A minibinder for a Bacillus sporulation protein

The target is a sporulation protein from Bacillus, possibly just one domain of it.

Target sequence: MSKSSPVLDALRHSRHDWLNRLQLIKIHLSMGDVHRIDGLIREFVAEANHESHLMNLKMPQFSEFIFTYNWCSNPFKLSFEVLGDNKDISYLDEKLLYWTKELLSILHVSIDVYVENHMCITIQILEKNSFFFDYRGRIQNFYAIQQYLEMNNDFSITYQINEDELCISLEEK

Starting design, a 63-residue minibinder: SRYSEEEAREVFEEFEEYKEELEENGEELNLYTLFEFYERISDRIGADGILAFVEILFDFASQ

This is the structural model for those sequences.
Amino acid sequence: MSKSSPVLDALRHSRHDWLNRLQLIKIHLSMGDVHRIDGLIREFVAEANHESHLMNLKMPQFSEFIFTYNWCSNPFKLSFEVLGDNKDISYLDEKLLYWTKELLSILHVSIDVYVENHMCITIQILEKNSFFFDYRGRIQNFYAIQQYLEMNNDFSITYQINEDELCISLEEK
Amino acid sequence: SRYSEEEAREVFEEFEEYKEELEENGEELNLYTLFEFYERISDRIGADGILAFVEILFDFASQ
């Protein structure tokens, strides 16, 4: 028997996200907090613009991973922003996807999954393309993370790490 | 100075003009074009304009 449809699942998640946004507006409307309503709508506008910008970079596999990450039971809440120009960087799609998946896999076994964990990915498209990963939570095992980030690969990597934060700068060589 | 009803009326009027603009350009009314409308007007409106847009947004969602 045929199982779930990916298109129908995506439509259900999109509707759920939309209904949650409307509920947030309703809450502040009932409190008469119009300034907060304006702030919420501006946040939703910014999120939509970042989604459009990511799609314009022509990285379909990475983009699908990013758009759908929070729909699953993952240890991280993921957010992202895209800065700079529209540019076809499709040649990075598979490399960036697999590097990111491996990083998140290593973090999953290295962090305290019982506290709130958040990953912010910033994609900066300028003369050089840069990718920033800002993790906040609680890190219990540094070794595997540091070993992964010190490995030779296609990216130039710098990072800072402590018990509560990991900041990674990824640049093309 | 303006009464609160006048600001809301102006937002609704601008929205009707915006929908005509979308039709002329072959574009559809959806969440992205609604947010684009808000971005166009947001620096020019106060509380009553914001509430008028909220009404527009909920009317769209109810369809």

The target's site is helical. Trp18, Leu22, Ile25, Val34, Ile41, Phe44, Val45 and Ala48 offer nonpolar surface, while Lys26, Asp38, Arg42, Asn49 and Glu51 offer polar partners. The binder meets them with its second and third helices. All structures and binding effects described here are computed predictions, with no measurement behind them. Each round mutates the binder, starting from the best design so far.

The first round changes leucine 31 to proline in the second helix and alanine 47 to lysine in the third. The original residues rest against the target's Trp18 and Val34, respectively. The predicted effect is positive, and both mutations are carried forward. Each new residue keeps its partner, while Trp18 gains a contact with the binder's Phe35 and loses one with its Ala61. Repacking around the tryptophan may help, but neither mutation can be credited alone.

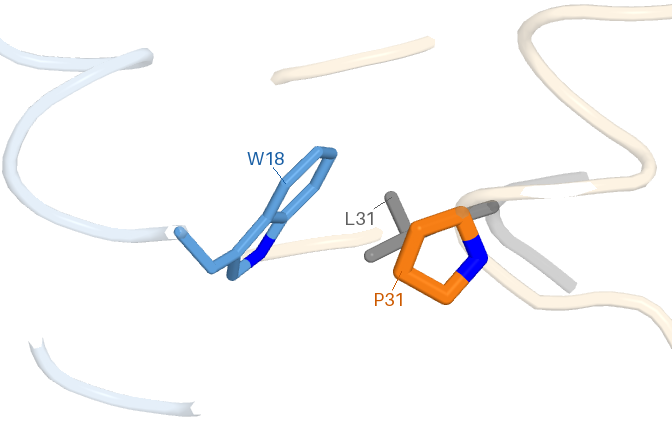
Leucine 31 to proline beside the target's Trp18, with the old side chain gray, the new one orange and the target residue blue. Throughout, dashed lines are the polar contacts of just the one model drawn; some don't hold up in repeat predictions, and the text doesn't count them.

Round two changes phenylalanine 35 to leucine in the second helix, where the ring touches the target's Trp18, Ile41, Phe44 and Val45. The mutation is predicted to strengthen binding and joins the best design so far. Leucine retains only Phe44 and Val45, so added contact is not the explanation. A smaller nonpolar side chain may simply fit more comfortably.

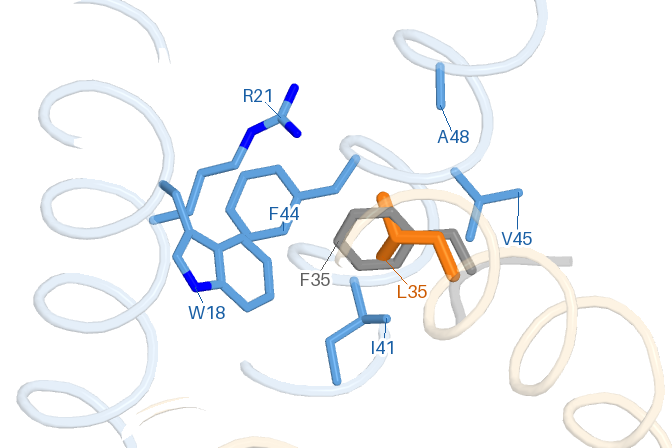
Phenylalanine 35 to leucine among the target's Trp18, Ile41, Phe44 and Val45.

One turn along the helix, round three changes glutamate 39 to methionine. The glutamate lies against the target's Val45 and hydrogen-bonds to its Asn49. The predicted effect is negative, so glutamate stays. Methionine keeps only Val45. Also lost are the backbone hydrogen bond from binder Ser42 to target Arg42 and the contact of binder Phe60 with target Trp18, suggesting that a nonpolar residue here unsettles the wider interface.

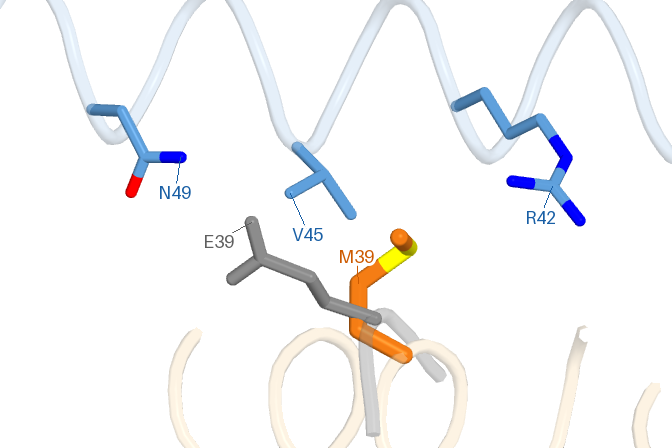
Glutamate 39 to methionine near the target's Arg42, Val45 and Asn49.

Round four changes leucine 57 to glutamine and phenylalanine 60 to serine in the third helix. Both old residues touch the target's Trp18, and the leucine also meets its Leu22. The pair is predicted to weaken binding greatly and is dropped. The binder can no longer be placed reliably on the target. Loss of nonpolar surface is a plausible cause, though this round cannot divide the responsibility.

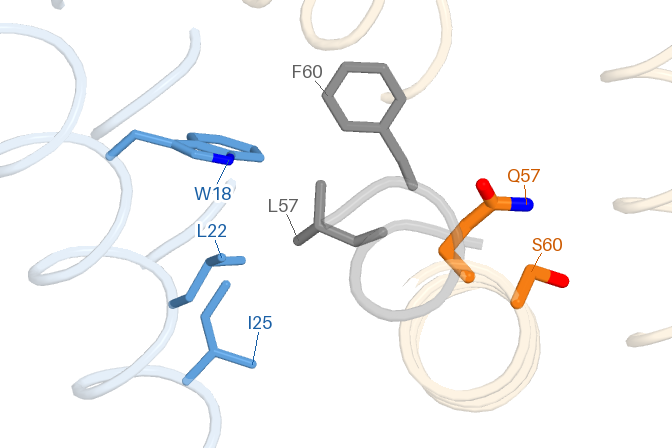
Leucine 57 to glutamine and phenylalanine 60 to serine, laid onto the earlier design's pose beside the target's Trp18, Leu22 and Ile25.

Round five changes phenylalanine 53 to asparagine, where the third helix presses on the target's Ile41. The predicted effect is strongly negative, and phenylalanine is retained. No dependable bound arrangement emerges. A small amide probably cannot fill the hydrophobic space that the ring occupies.

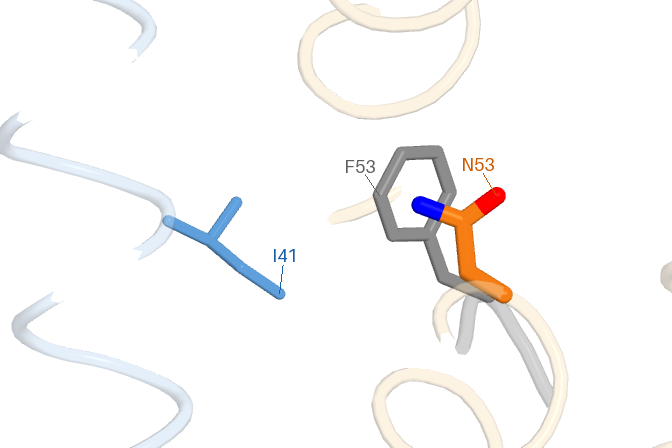
Phenylalanine 53 to asparagine beside the target's Ile41.

Round six changes proline 31 to glycine, removing a ring that leans on the target's Trp18. Predicted binding is about the same, and proline stays. Glycine only grazes Trp18, which loses the binder's Phe60 but gains its Leu35, and binder Tyr32 now rests against target Glu51. These gains may offset the losses.

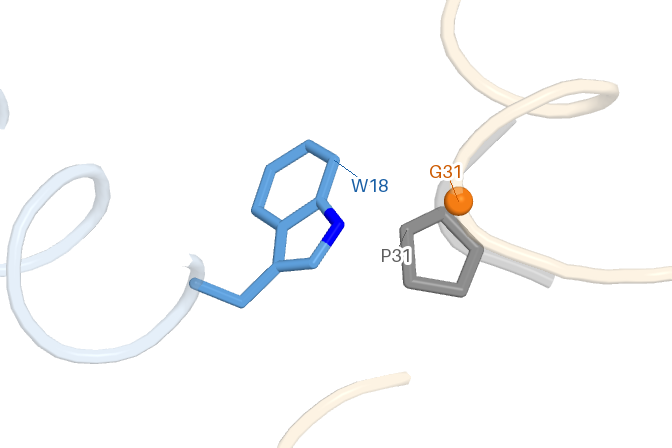
Proline 31 to glycine beside the target's Trp18.

In round seven the mutation is serine 42 to tyrosine, at the second-helix position with a backbone hydrogen bond to the target's Arg42. The predicted effect is neutral, so serine remains. Tyrosine preserves the bond and also lies against the arginine, but this extra contact appears to add little.

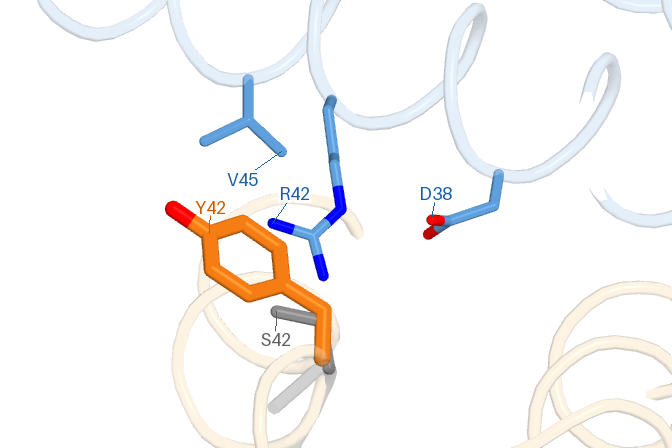
Serine 42 to tyrosine near the target's Asp38, Arg42 and Val45.

Round eight changes proline 31 to leucine and phenylalanine 58 to aspartate. The proline touches the target's Trp18, while the phenylalanine, in the third helix, spans its Leu22, Ile25 and Lys26. Together they are predicted to weaken binding, and neither is kept. Leucine still meets Trp18, and binder Tyr32 gains packing against target Glu51. Aspartate forms a salt bridge with Lys26 but leaves Leu22 and Ile25. The charge pair may be a poor trade for broad nonpolar contact, although losing the proline could also contribute.

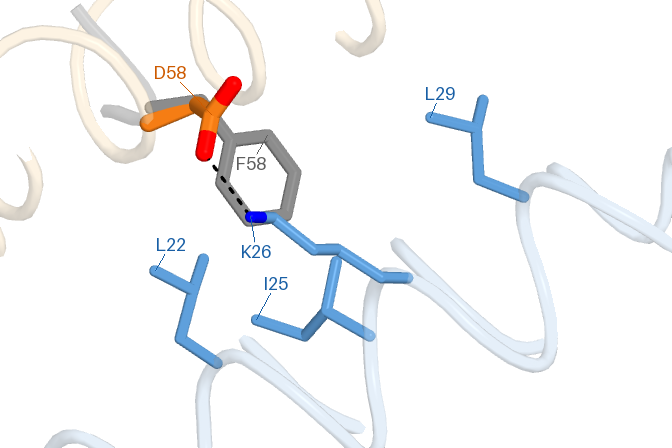
Phenylalanine 58 to aspartate near the target's Leu22, Ile25 and Lys26.

Round nine changes serine 4 to alanine and lysine 47 to glutamate. The serine, in the first helix, has no lasting contact with the target, and the lysine touches the target's Val34. Predicted binding hardly moves, and neither mutation is adopted. Alanine likewise finds no steady partner, while glutamate still meets Val34. The sign of the charge at position 47 seems to matter little.

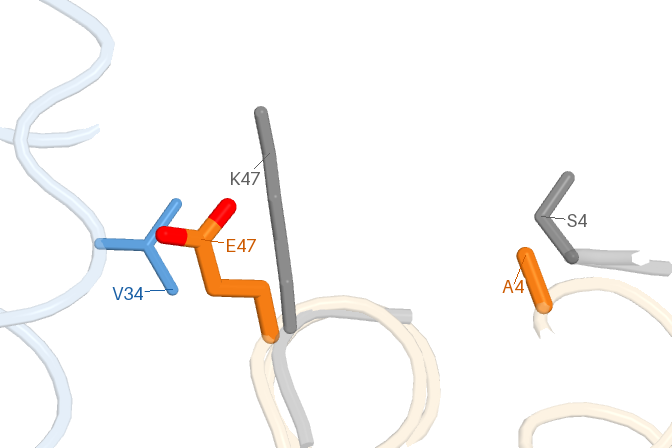
Lysine 47 to glutamate and serine 4 to alanine, with the target's Val34.

Round ten changes glutamate 39 to isoleucine, again replacing the partner of the target's Val45 and Asn49. This is predicted to weaken binding and is set aside. Like methionine, isoleucine keeps Val45 but loses Asn49, and the binder's Ser42 and Phe60 again lose their target contacts. The repeated pattern suggests that nonpolar contact alone does not satisfy this position.

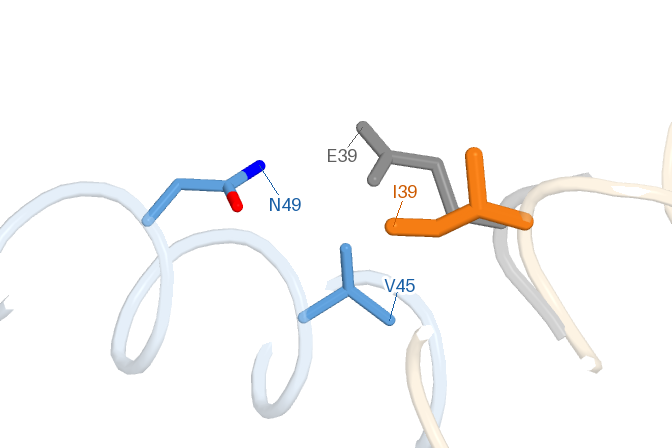
Glutamate 39 to isoleucine beside the target's Val45 and Asn49.

Round eleven changes leucine 35 to glutamine, opposite the target's Phe44 and Val45. The predicted effect is sharply negative, so leucine stays. The binder's placement becomes uncertain. Glutamine is close to leucine in size, so the likely cost is burying an amide against side chains that cannot hydrogen-bond to it.

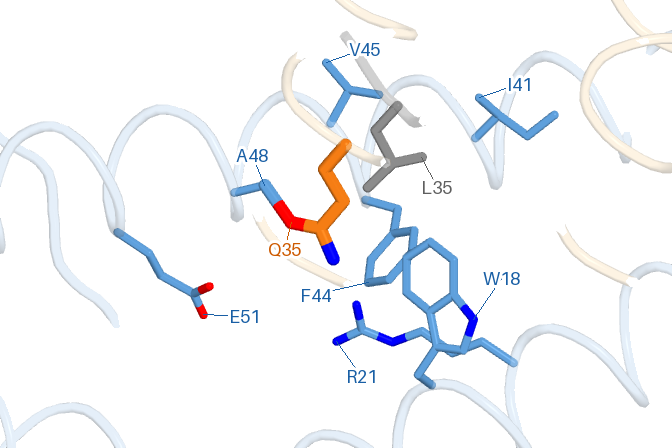
Leucine 35 to glutamine among the target's Trp18, Ile41, Phe44 and Val45.

Round twelve changes lysine 47 to arginine and leucine 57 to isoleucine. The lysine meets the target's Val34, and the leucine its Trp18 and Leu22. The predicted effect is neutral, leaving the best design so far unchanged. Arginine keeps Val34, and isoleucine keeps only Trp18. The contact between position 57 and Leu22 may therefore be dispensable.

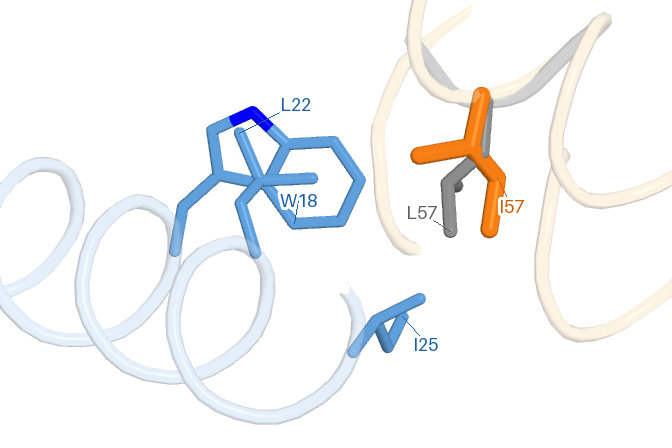
Leucine 57 to isoleucine near the target's Trp18, Leu22 and Ile25.

Round thirteen changes isoleucine 50 to asparagine and phenylalanine 58 to tryptophan, both in the third helix. The isoleucine sits against the target's Val34 and Asp38, and the phenylalanine against its Leu22, Ile25 and Lys26. The pair is predicted to weaken binding severely and is discarded. There is no trustworthy model of the new contacts. A buried polar group at 50, an oversized ring at 58, or both could be responsible.

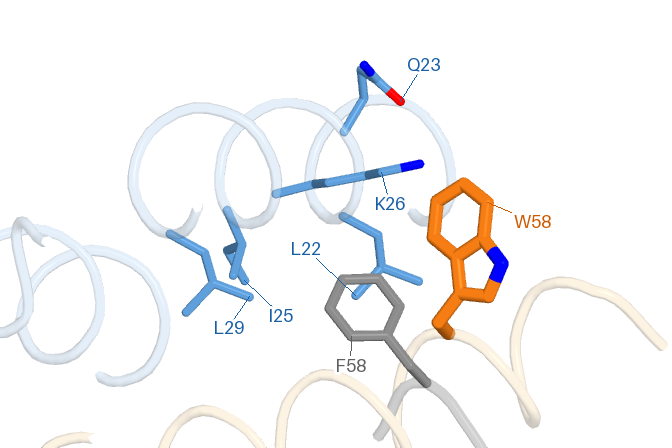
Phenylalanine 58 to tryptophan near the target's Leu22, Ile25 and Lys26.

Round fourteen changes serine 42 to alanine, removing the hydroxyl from the residue bonded to the target's Arg42. No appreciable change in binding is predicted, and serine is kept. The hydrogen bond survives, presumably because a backbone bond does not need the hydroxyl. Binder Phe60 loses touch with target Trp18 at no evident cost.

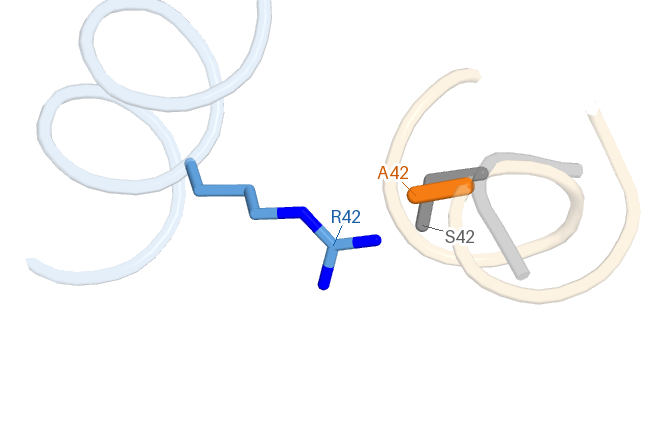
Serine 42 to alanine beside the target's Arg42.

Round fifteen changes leucine 57 to glutamate, where the leucine contacts the target's Trp18 and Leu22. The predicted effect is neutral, and leucine remains. Glutamate keeps Leu22, and the binder's Ala61 picks up Trp18. Perhaps the glutamate's carbon chain provides packing while its charge reaches water. Such tolerance suggests that the predicted loss in round four owes more to replacing Phe60, or to the combination.

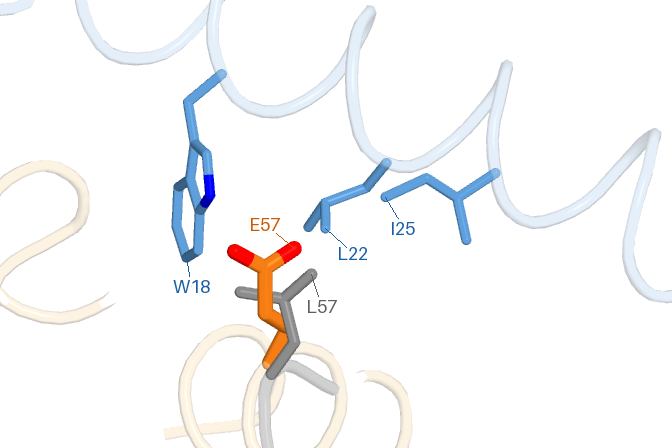
Leucine 57 to glutamate near the target's Trp18, Leu22 and Ile25.

Round sixteen changes glutamate 39 to aspartate, shortening the side chain that reaches the target's Val45 and Asn49. Predicted binding is essentially unchanged, and glutamate stays. Aspartate touches Val45 but lacks the hydrogen bond to Asn49. Since methionine and isoleucine also lack it and fare worse, charge or polarity probably matters more than that particular bond.

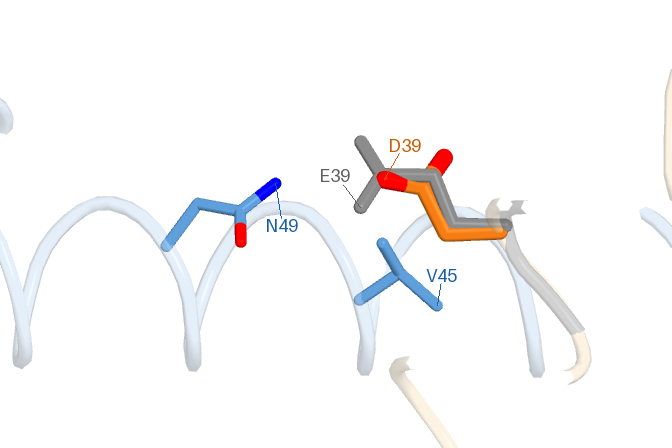
Glutamate 39 to aspartate beside the target's Val45 and Asn49.

Round seventeen changes lysine 47 to isoleucine and phenylalanine 60 to isoleucine, replacing partners of the target's Val34 and Trp18, respectively. The predicted effect is strongly negative, and both are dropped. Ile47 still meets Val34, but Ile60 makes no sustained target contact. That alone does not explain the result, since Phe60 parts from Trp18 harmlessly in other rounds. The ring may also support the binder's own fold, or position 47 may prefer a charged residue.

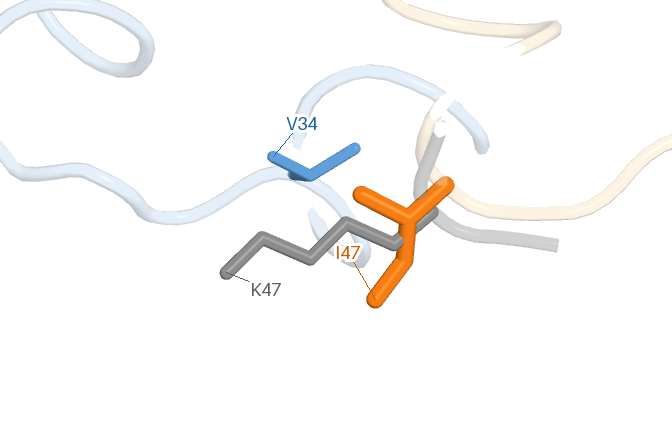
Lysine 47 to isoleucine beside the target's Val34.

Round eighteen changes lysine 47 to methionine and phenylalanine 53 to tryptophan, which face the target's Val34 and Ile41, respectively. These mutations are predicted to weaken binding greatly and are not kept. Both contacts persist, but the binder shifts, and its Glu39, Ser42 and Phe60 lose their links to the target's Asn49, Arg42 and Trp18. The larger ring may wedge the surfaces out of register, though methionine could share the blame.

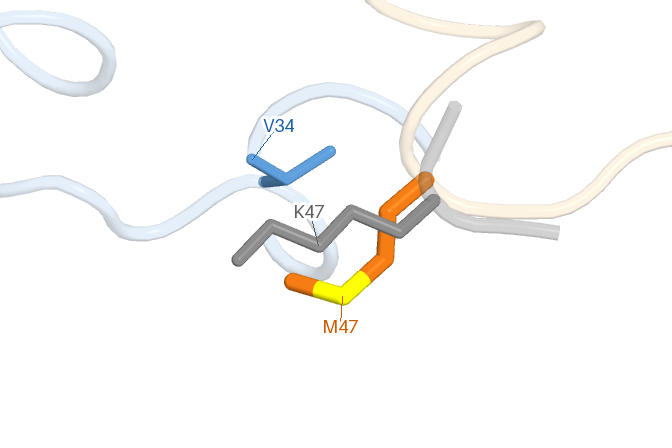
Lysine 47 to methionine beside the target's Val34.

The best design overall comes from round two and carries leucine 31 to proline, phenylalanine 35 to leucine and alanine 47 to lysine. It is predicted to bind far better than the starting design, and its interface is modelled with confidence.

Final design: SRYSEEEAREVFEEFEEYKEELEENGEELNPYTLLEFYERISDRIGKDGILAFVEILFDFASQ

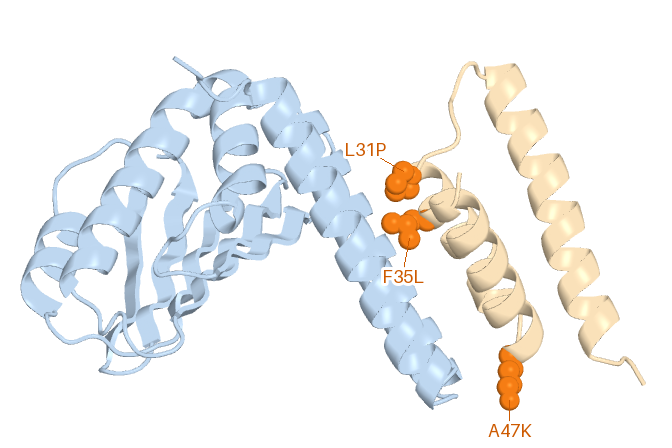
The whole final complex, with the target pale blue, the binder pale orange and the side chains that differ from the start as orange spheres.

Against this target, the predictions favor a closely fitted nonpolar core. Binder position 35 does best with leucine against the target's Phe44 and Val45, and position 53 with phenylalanine against its Ile41. A polar amide at either is very costly. The binder's Ile50, Phe58 and Phe60 are also worth keeping, although the evidence comes only from paired mutations.

Around that core, the predictions favor an acidic residue at binder position 39 and accept either charge at 47, while 31, 42 and 57 allow some variety. They discourage nonpolar replacements at 39 and, less certainly because the mutations come in pairs, isoleucine or methionine at 47, tryptophan at 53 or 58, and trading the ring at 58 for a salt bridge.